# Editing a minibinder against a DUF2513 protein

The target is a DUF2513 domain-containing protein from Phascolarctobacterium.

Target sequence: MRINYDLVRKILISVADSDIHQDISNYNICIGEDTDVVGWHIGKLIEAGYLKGINSSTKTEPYDYICVELTYSGEQFLNKIENNQLWAKIKKYLGDNSVSITFKAIELTYNILR

Starting binder: NSEEERRRILRRIRWRLSQIVKEKVKEYKEKKARVKGVPVEEVEYIIFQFEDDDELAELKEEIEDLIFQIKSIRKLLQ

In silico complex, binder last:
């Protein structure tokens, strides 16, 4: 499975927009998406330092996270991609130049297009 | 209505449990860092990992019980 950066954006928006008194998990954000896919992406976002959370995964629930929070770095990254028009331009730029989409490529492209 | 109130109460309990879990995980990491002699930033919490230290093992069991309670509330809210 490869990272879906549209889903990454959706996850970060959902976490940022959540009530401060909400325990955030892959089961209560991005309703309509596969909860295992959302959980897998939360894991990748934690590895990237954009989220923090507690891994509550088991053999029967292999992608389970609770206490999910946006980090300062995650908020800064979200600020770069939250605008729909700019996000579309970033993806187009990367596609037009045959650059593989990565977190670093997104940030570099944001600095070019901002 | 009574169902909307029940759901609100359950969500508040889940949130309070999650705050306790975060505090307990922080305590666990700090204690394990001291036991291992490493910076706390290098310590990860891993659910169900075996612990030699009796105090770490007790704290880990408390955390796991709280996580199971949170997951139980999730099922009630589904």
């Amino acid at each position: 499975m490869r990272i879906n950066y549209d889903l990454v954006r959706k996850i970060l928006i959902s976490v940022a927009d959540s009530d401060i008194h909400q325990d955030i998990s892959n089961y209560n954000i991005c309703i309509g998406e596969d909860t295992d896919v959302v959980g897998w992406h939360i894991g990748k976002l934690i590895e990237a330092g954009y989220l923090k959370g507690i891994n509550s995964s088991t053999k029967t629930e292999p992608y389970d996270y609770i206490c999910v929070e946006l980090t300062y770095s995650g908020e800064q990254f979200l600020n770069k991609i939250e605008n729909n028009q700019l996000w579309a331009k970033i993806k187009k730029y990367l596609g037009d130049n045959s650059v593989s989409i990565t977190f670093k490529a997104i940030e570099l492209t944001y600095n070019i297009l901002r | 209505n009574s169902e909307e109130e029940r759901r609100r109460i359950l969500r508040r309990i889940r949130w309070r449990l999650s705050q306790i879990v975060k505090e307990k995980v922080k305590e666990y990491k700090e204690k394990k860092a001291r036991v291992k002699g490493v910076p706390v930033e290098e310590v990860e919490y891993i659910i169900f990992q075996f612990e030699d230290d009796d105090e770490l093992a007790e704290l880990k069991e408390e955390i796991e019980d709280l996580i199971f309670q949170i997951k139980s509330i999730r099922k009630l809210l589904q």

All structures and binding changes here are computed predictions, not measurements.

## R14→T and K71→S

The starting binder is the first reference, the running best on which each candidate is built. Its R14, in helix 1, grazes target Q22, D23 and N28. Its K71, in helix 2, rests on target S56, hydrogen-bonds to that residue's backbone and forms salt bridges with E61 and D64. How is predicted binding affected by R14→T with K71→S?

Result: Negatively, by a wide margin, so both edits are dropped. T14 only brushes target D23, and S71 target E61. New contacts from binder I67 to target S56 and binder K75 to target E61 do not compensate. Losing lysine's reach and charge is the likely cause, though neither edit is isolated.

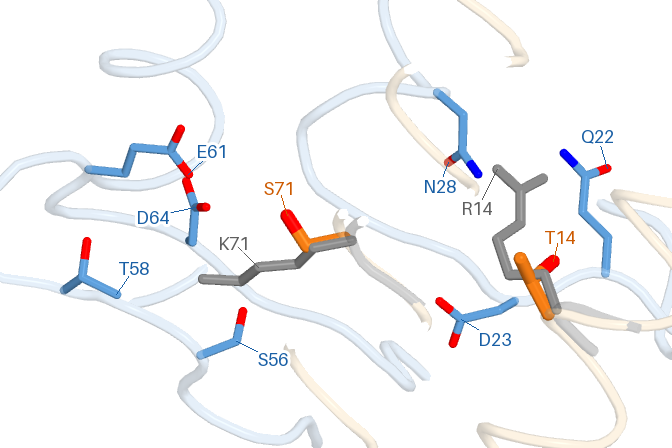
K71→S and R14→T near target D23, S56, E61 and D64, with old side chains gray, new ones orange and target residues blue. Each close-up shows one of several predicted models, with close polar atoms joined by dashes; the text counts only contacts that most of the models share.

## W15→I and V21→F

In helix 1, binder W15 hydrogen-bonds to the backbone of target I20 and lies against H21 and Q22, while binder V21 skims target I54 and C67. With W15→I and V21→F, would the binder be expected to hold on more firmly?

Result: No, far less firmly, and the reference stays. The candidate cannot be placed reliably on the target. Isoleucine lacks tryptophan's ring and its hydrogen-bond donor, and phenylalanine may crowd position 21, so either could contribute.

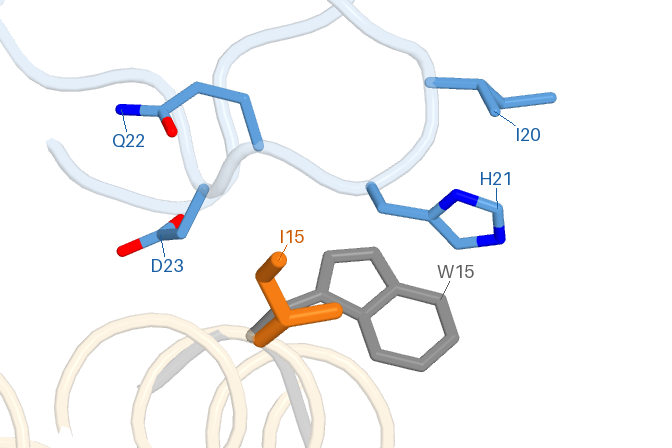
W15→I, overlaid on the reference pose beside target I20, H21, Q22 and D23.

## E23→A and E51→D

Binder E23, in helix 1, and E51, in the loop, make no lasting target contact. How do E23→A and E51→D alter the way the binder recognises the target?

Result: Predicted recognition is essentially unchanged, and neither edit is kept. The new residues also stay clear of the target, which probably explains the tolerance.

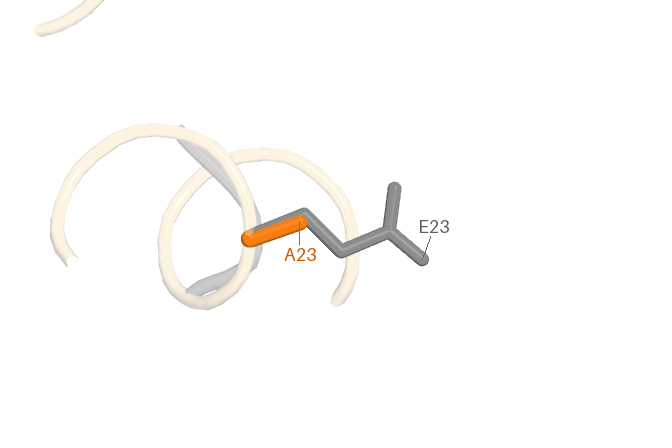
E23→A, with no target residue near enough to draw.

## V25→M and R74→E

Binder V25, in helix 1, leans on target I54. Binder R74, in helix 2, lies against target Y27 and forms salt bridges with E61 and D64. Is the interaction likely to be reinforced by V25→M with R74→E?

Result: No, it is predicted to stay much as it is, and the reference stands. M25 still meets target I54, though binder Y45 no longer does. E74 keeps target Y27 and hydrogen-bonds to S25. Binder K75 now pairs with target E61, and binder I67 reaches target S56. These gains may offset the lost salt bridges.

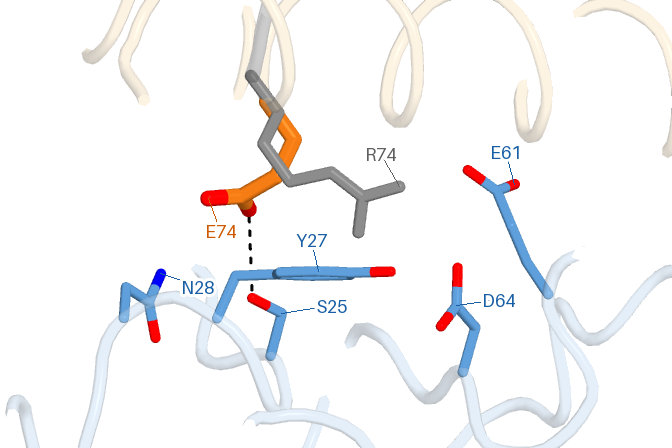
R74→E among target S25, Y27, E61 and D64.

## R14→K and V25→N

Binder R14 lightly touches target Q22, D23 and N28, and binder V25 sits against target I54. Is the candidate with R14→K and V25→N predicted to strengthen or weaken binding?

Result: Neither; predicted binding stays about the same, and the edits are set aside. K14 forms a salt bridge with target D23, and N25 retains target I54. A surface charge pair may earn little in competition with water, or the edits may cancel.

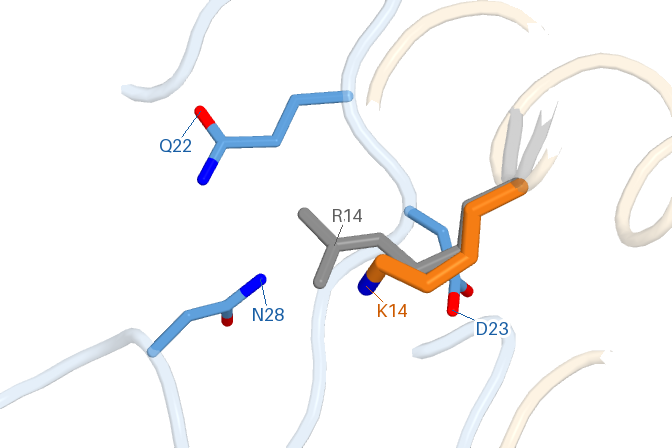
R14→K beside target Q22, D23 and N28.

## R74→K

Binder R74 spans target Y27, E61 and D64. After R74→K, does predicted binding go down?

Result: Yes, sharply, so arginine stays. K74 keeps target Y27 and the salt bridge with D64 but loses E61. Lysine's single amino group may be less able to serve two acids. The glutamate candidate loses both bridges without a clear penalty, but it gains other contacts, including one to E61, so compensation may be the difference.

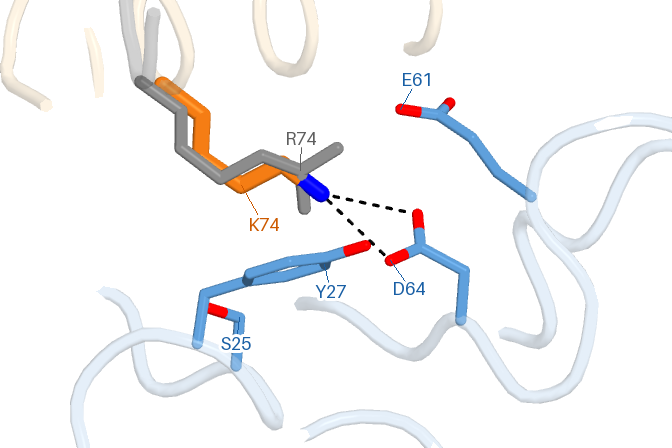
R74→K with target S25, Y27, E61 and D64.

## W15→R

Binder W15 covers target H21 and Q22 and hydrogen-bonds to the I20 backbone. How is modelled binding affected by W15→R?

Result: Very negatively, and the edit is discarded. R15 retains only target H21. Binder S18 gains a hydrogen bond to target D23 and binder V21 settles against target I54, but these fall short. This target loop appears to favor tryptophan's broad ring and rigidly placed donor.

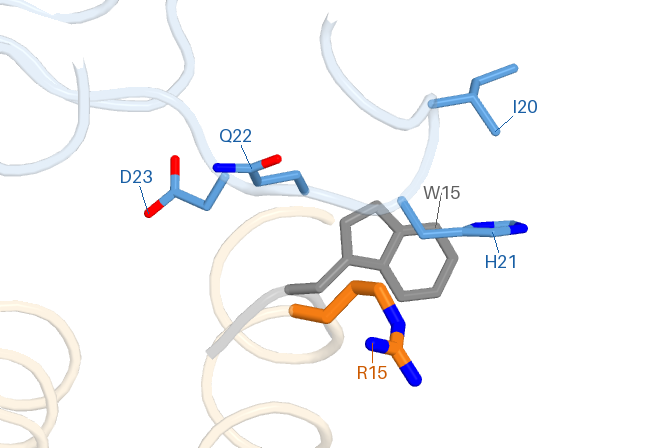
W15→R next to target I20, H21, Q22 and D23.

## V21→M

Binder V21 makes only glancing contact with target I54 and C67. With V21→M, would the binder be expected to grip more firmly?

Result: No, much less firmly, so valine remains. M21 presses against target I54, I66 and C67, and this added contact does not explain the decline. Possibly the longer side chain crowds a space where the helix needs to sit close.

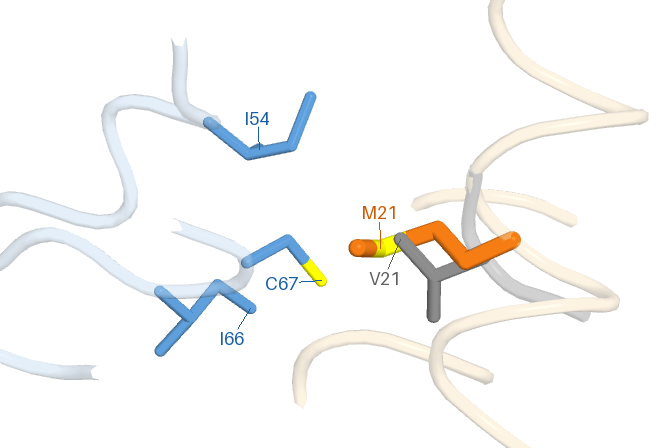
V21→M facing target I54, I66 and C67.

## R14→E

Binder R14 sits at the fringe of target Q22, D23 and N28. How does R14→E alter recognition of the target?

Result: Computed recognition hardly changes, and the reference holds. E14 lies against target D23, bringing two negative charges together. Since lysine is also tolerated here, charge seems to matter little at this position.

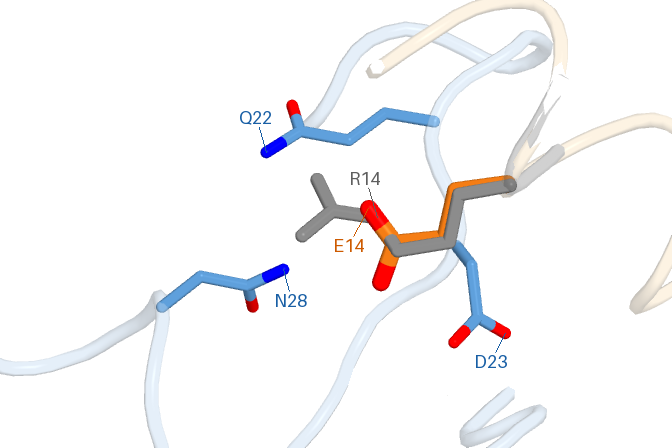
R14→E near target Q22, D23 and N28.

## K22→V

Binder K22, in helix 1, rests against target C67 and forms a salt bridge with E69. Is the interaction likely to be reinforced by K22→V?

Result: No, the prediction leaves it roughly as is, and lysine stays. V22 gives up the salt bridge but still touches target C67, suggesting that this charge pair is dispensable.

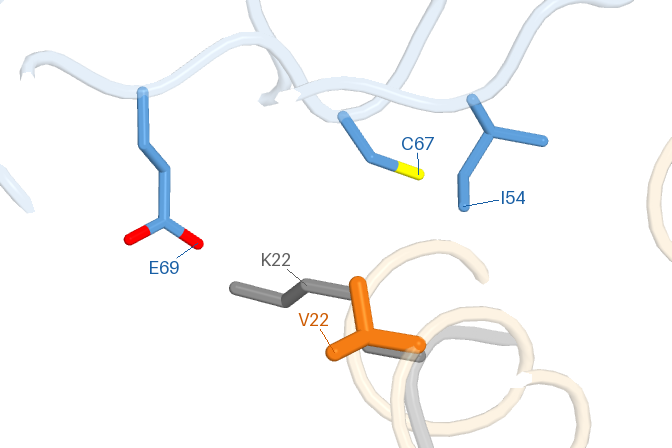
K22→V alongside target I54, C67 and E69.

## Q78→N

Q78, the binder's last residue, just reaches target Y27. Is Q78→N predicted to strengthen or weaken binding?

Result: Neither; predicted binding is about level, and the edit is not adopted. The shorter N78 makes no persistent target contact, so the original touch probably contributes little.

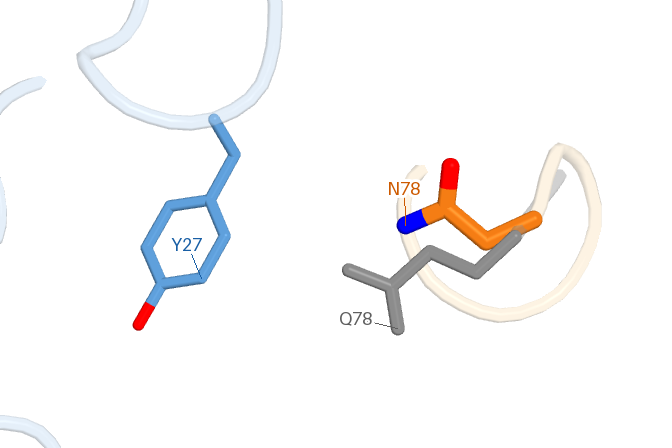
Q78→N near target Y27.

## V25→A and K71→M

Binder V25 contacts target I54, while binder K71 engages target S56, E61 and D64. After V25→A and K71→M, does predicted binding fall?

Result: Yes, steeply, and the reference is retained. No dependable bound arrangement emerges. Methionine approaches lysine's length but cannot supply its salt bridges or hydrogen bond. That fits the earlier serine candidate, although the smaller A25 may share responsibility.

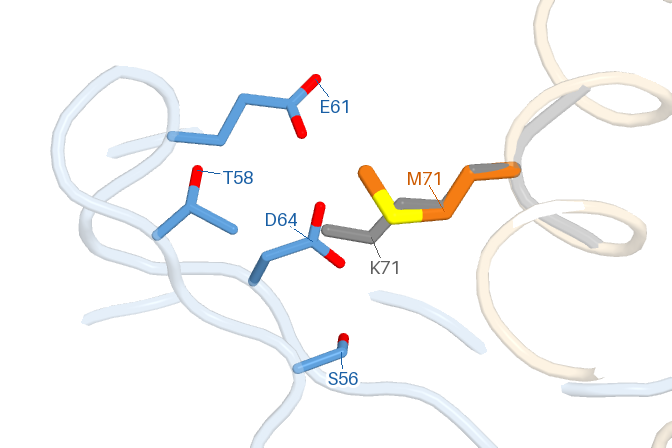
K71→M, overlaid on the reference pose beside target S56, T58, E61 and D64.

## Y45→F and D54→E

Y45, in the binder's loop, lies against target I54. The binder's own D54, in helix 2, has no stable target contact. How is predicted binding affected by Y45→F with D54→E?

Result: Positively, and this candidate becomes the reference. F45 only brushes target I54 and N55, and binder E54 stays off the target, so the contacts do not explain the gain. Removing a hydroxyl may suit the nonpolar I54, and glutamate generally favors helices more than aspartate does, but neither edit can be credited alone.

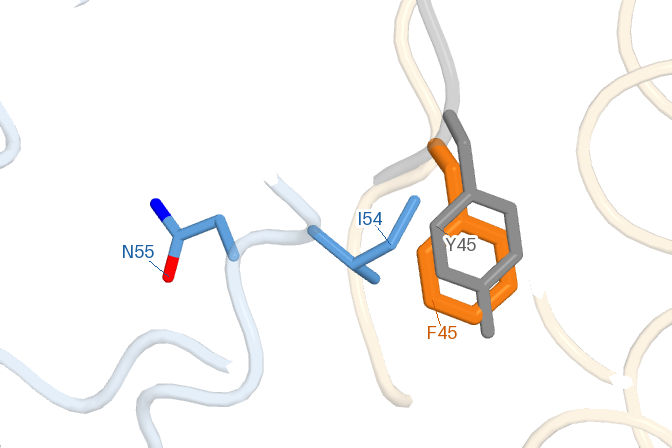
Y45→F beside target I54 and N55.

## I46→V

Binder I46, in the loop, makes no consistent contact with the target. With I46→V, would the new reference be expected to hold on more firmly?

Result: No, about as firmly as before, so isoleucine stays. V46 is likewise out of contact, and the missing carbon probably goes unnoticed at the interface.

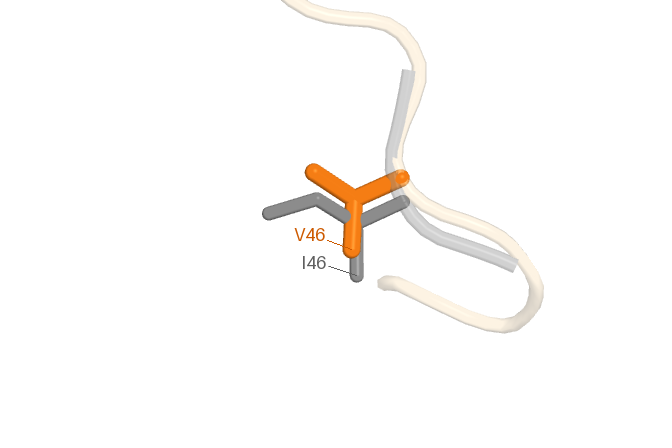
I46→V, with no target residue close enough to show.

## I70→V

Binder I70, in helix 2, nestles against target I66. How does I70→V alter recognition of the target?

Result: Predicted recognition is about the same, and the edit is not carried forward. V70 still meets target I66, although binder K71 no longer rests on target S56. A slightly smaller nonpolar side chain appears sufficient here.

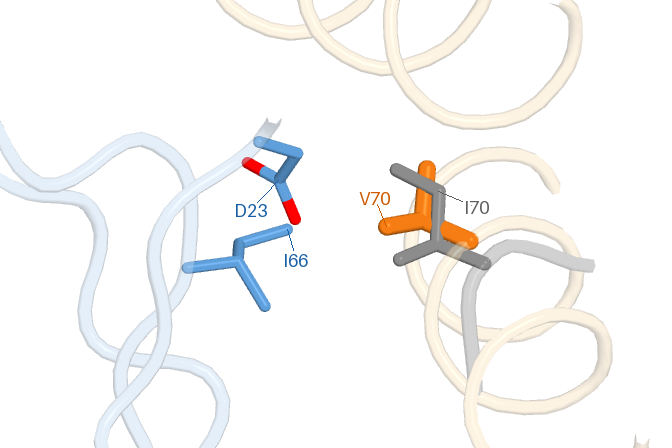
I70→V with target D23 and I66.

## R14→Q

In the current reference, binder R14 grazes target D23 and N28. Is the interaction likely to be reinforced by R14→Q?

Result: Yes, it is predicted to be reinforced, and this candidate becomes the reference. Q14 fits against target D23, while binder K71 loses its packing with target S56 and binder R74 its salt bridge with target E61. Glutamine may offer glutamate's close fit without the repulsion, though the contacts leave unclear why the lysine candidate brings no gain.

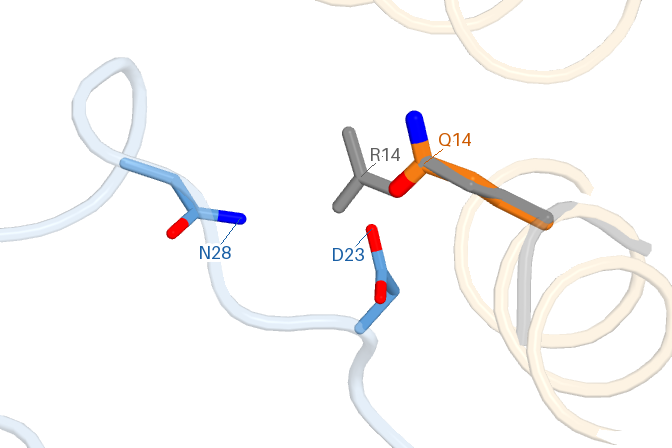
R14→Q beside target D23 and N28.

## The resulting design

The best design overall carries R14→Q, Y45→F and D54→E. Its interface is confidently modelled, and its predicted binding is far better than the starting binder's.

Final binder: NSEEERRRILRRIQWRLSQIVKEKVKEYKEKKARVKGVPVEEVEFIIFQFEDDEELAELKEEIEDLIFQIKSIRKLLQ

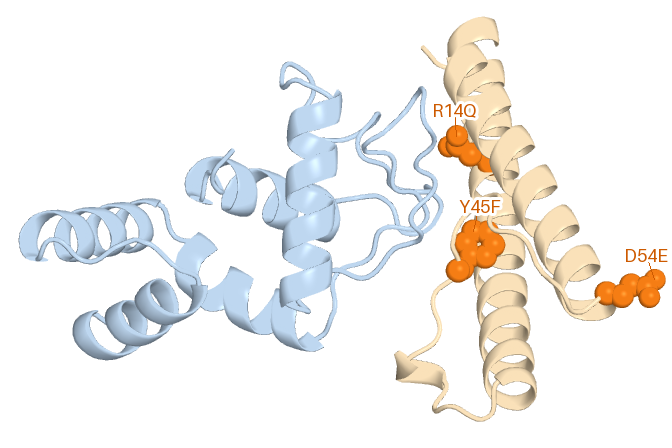
The whole final complex, with the target pale blue, the binder pale orange and side chains that differ from the start as orange spheres.

## What this target wants

The predictions favor a binder that meets the target's loops with two helices and a loop. In helix 1, they favor tryptophan at 15 against target I20, H21 and Q22, compact valine at 21 beside target C67, and neutral glutamine at 14 against target D23.

In helix 2, they favor lysine at 71 for target S56, E61 and D64, though that evidence comes from paired edits. Arginine at 74, against target Y27 and D64, is preferred to lysine, while isoleucine or valine at 70 serves target I66. Phenylalanine at loop position 45, beside target I54, is favored together with binder E54.

Positions 22 and 25 appear more forgiving where contact with target C67 and I54 survives. The predictions argue against replacing binder W15, enlarging V21, removing the charge of K71, or assuming that an extra contact or a conserved charge makes an edit safe.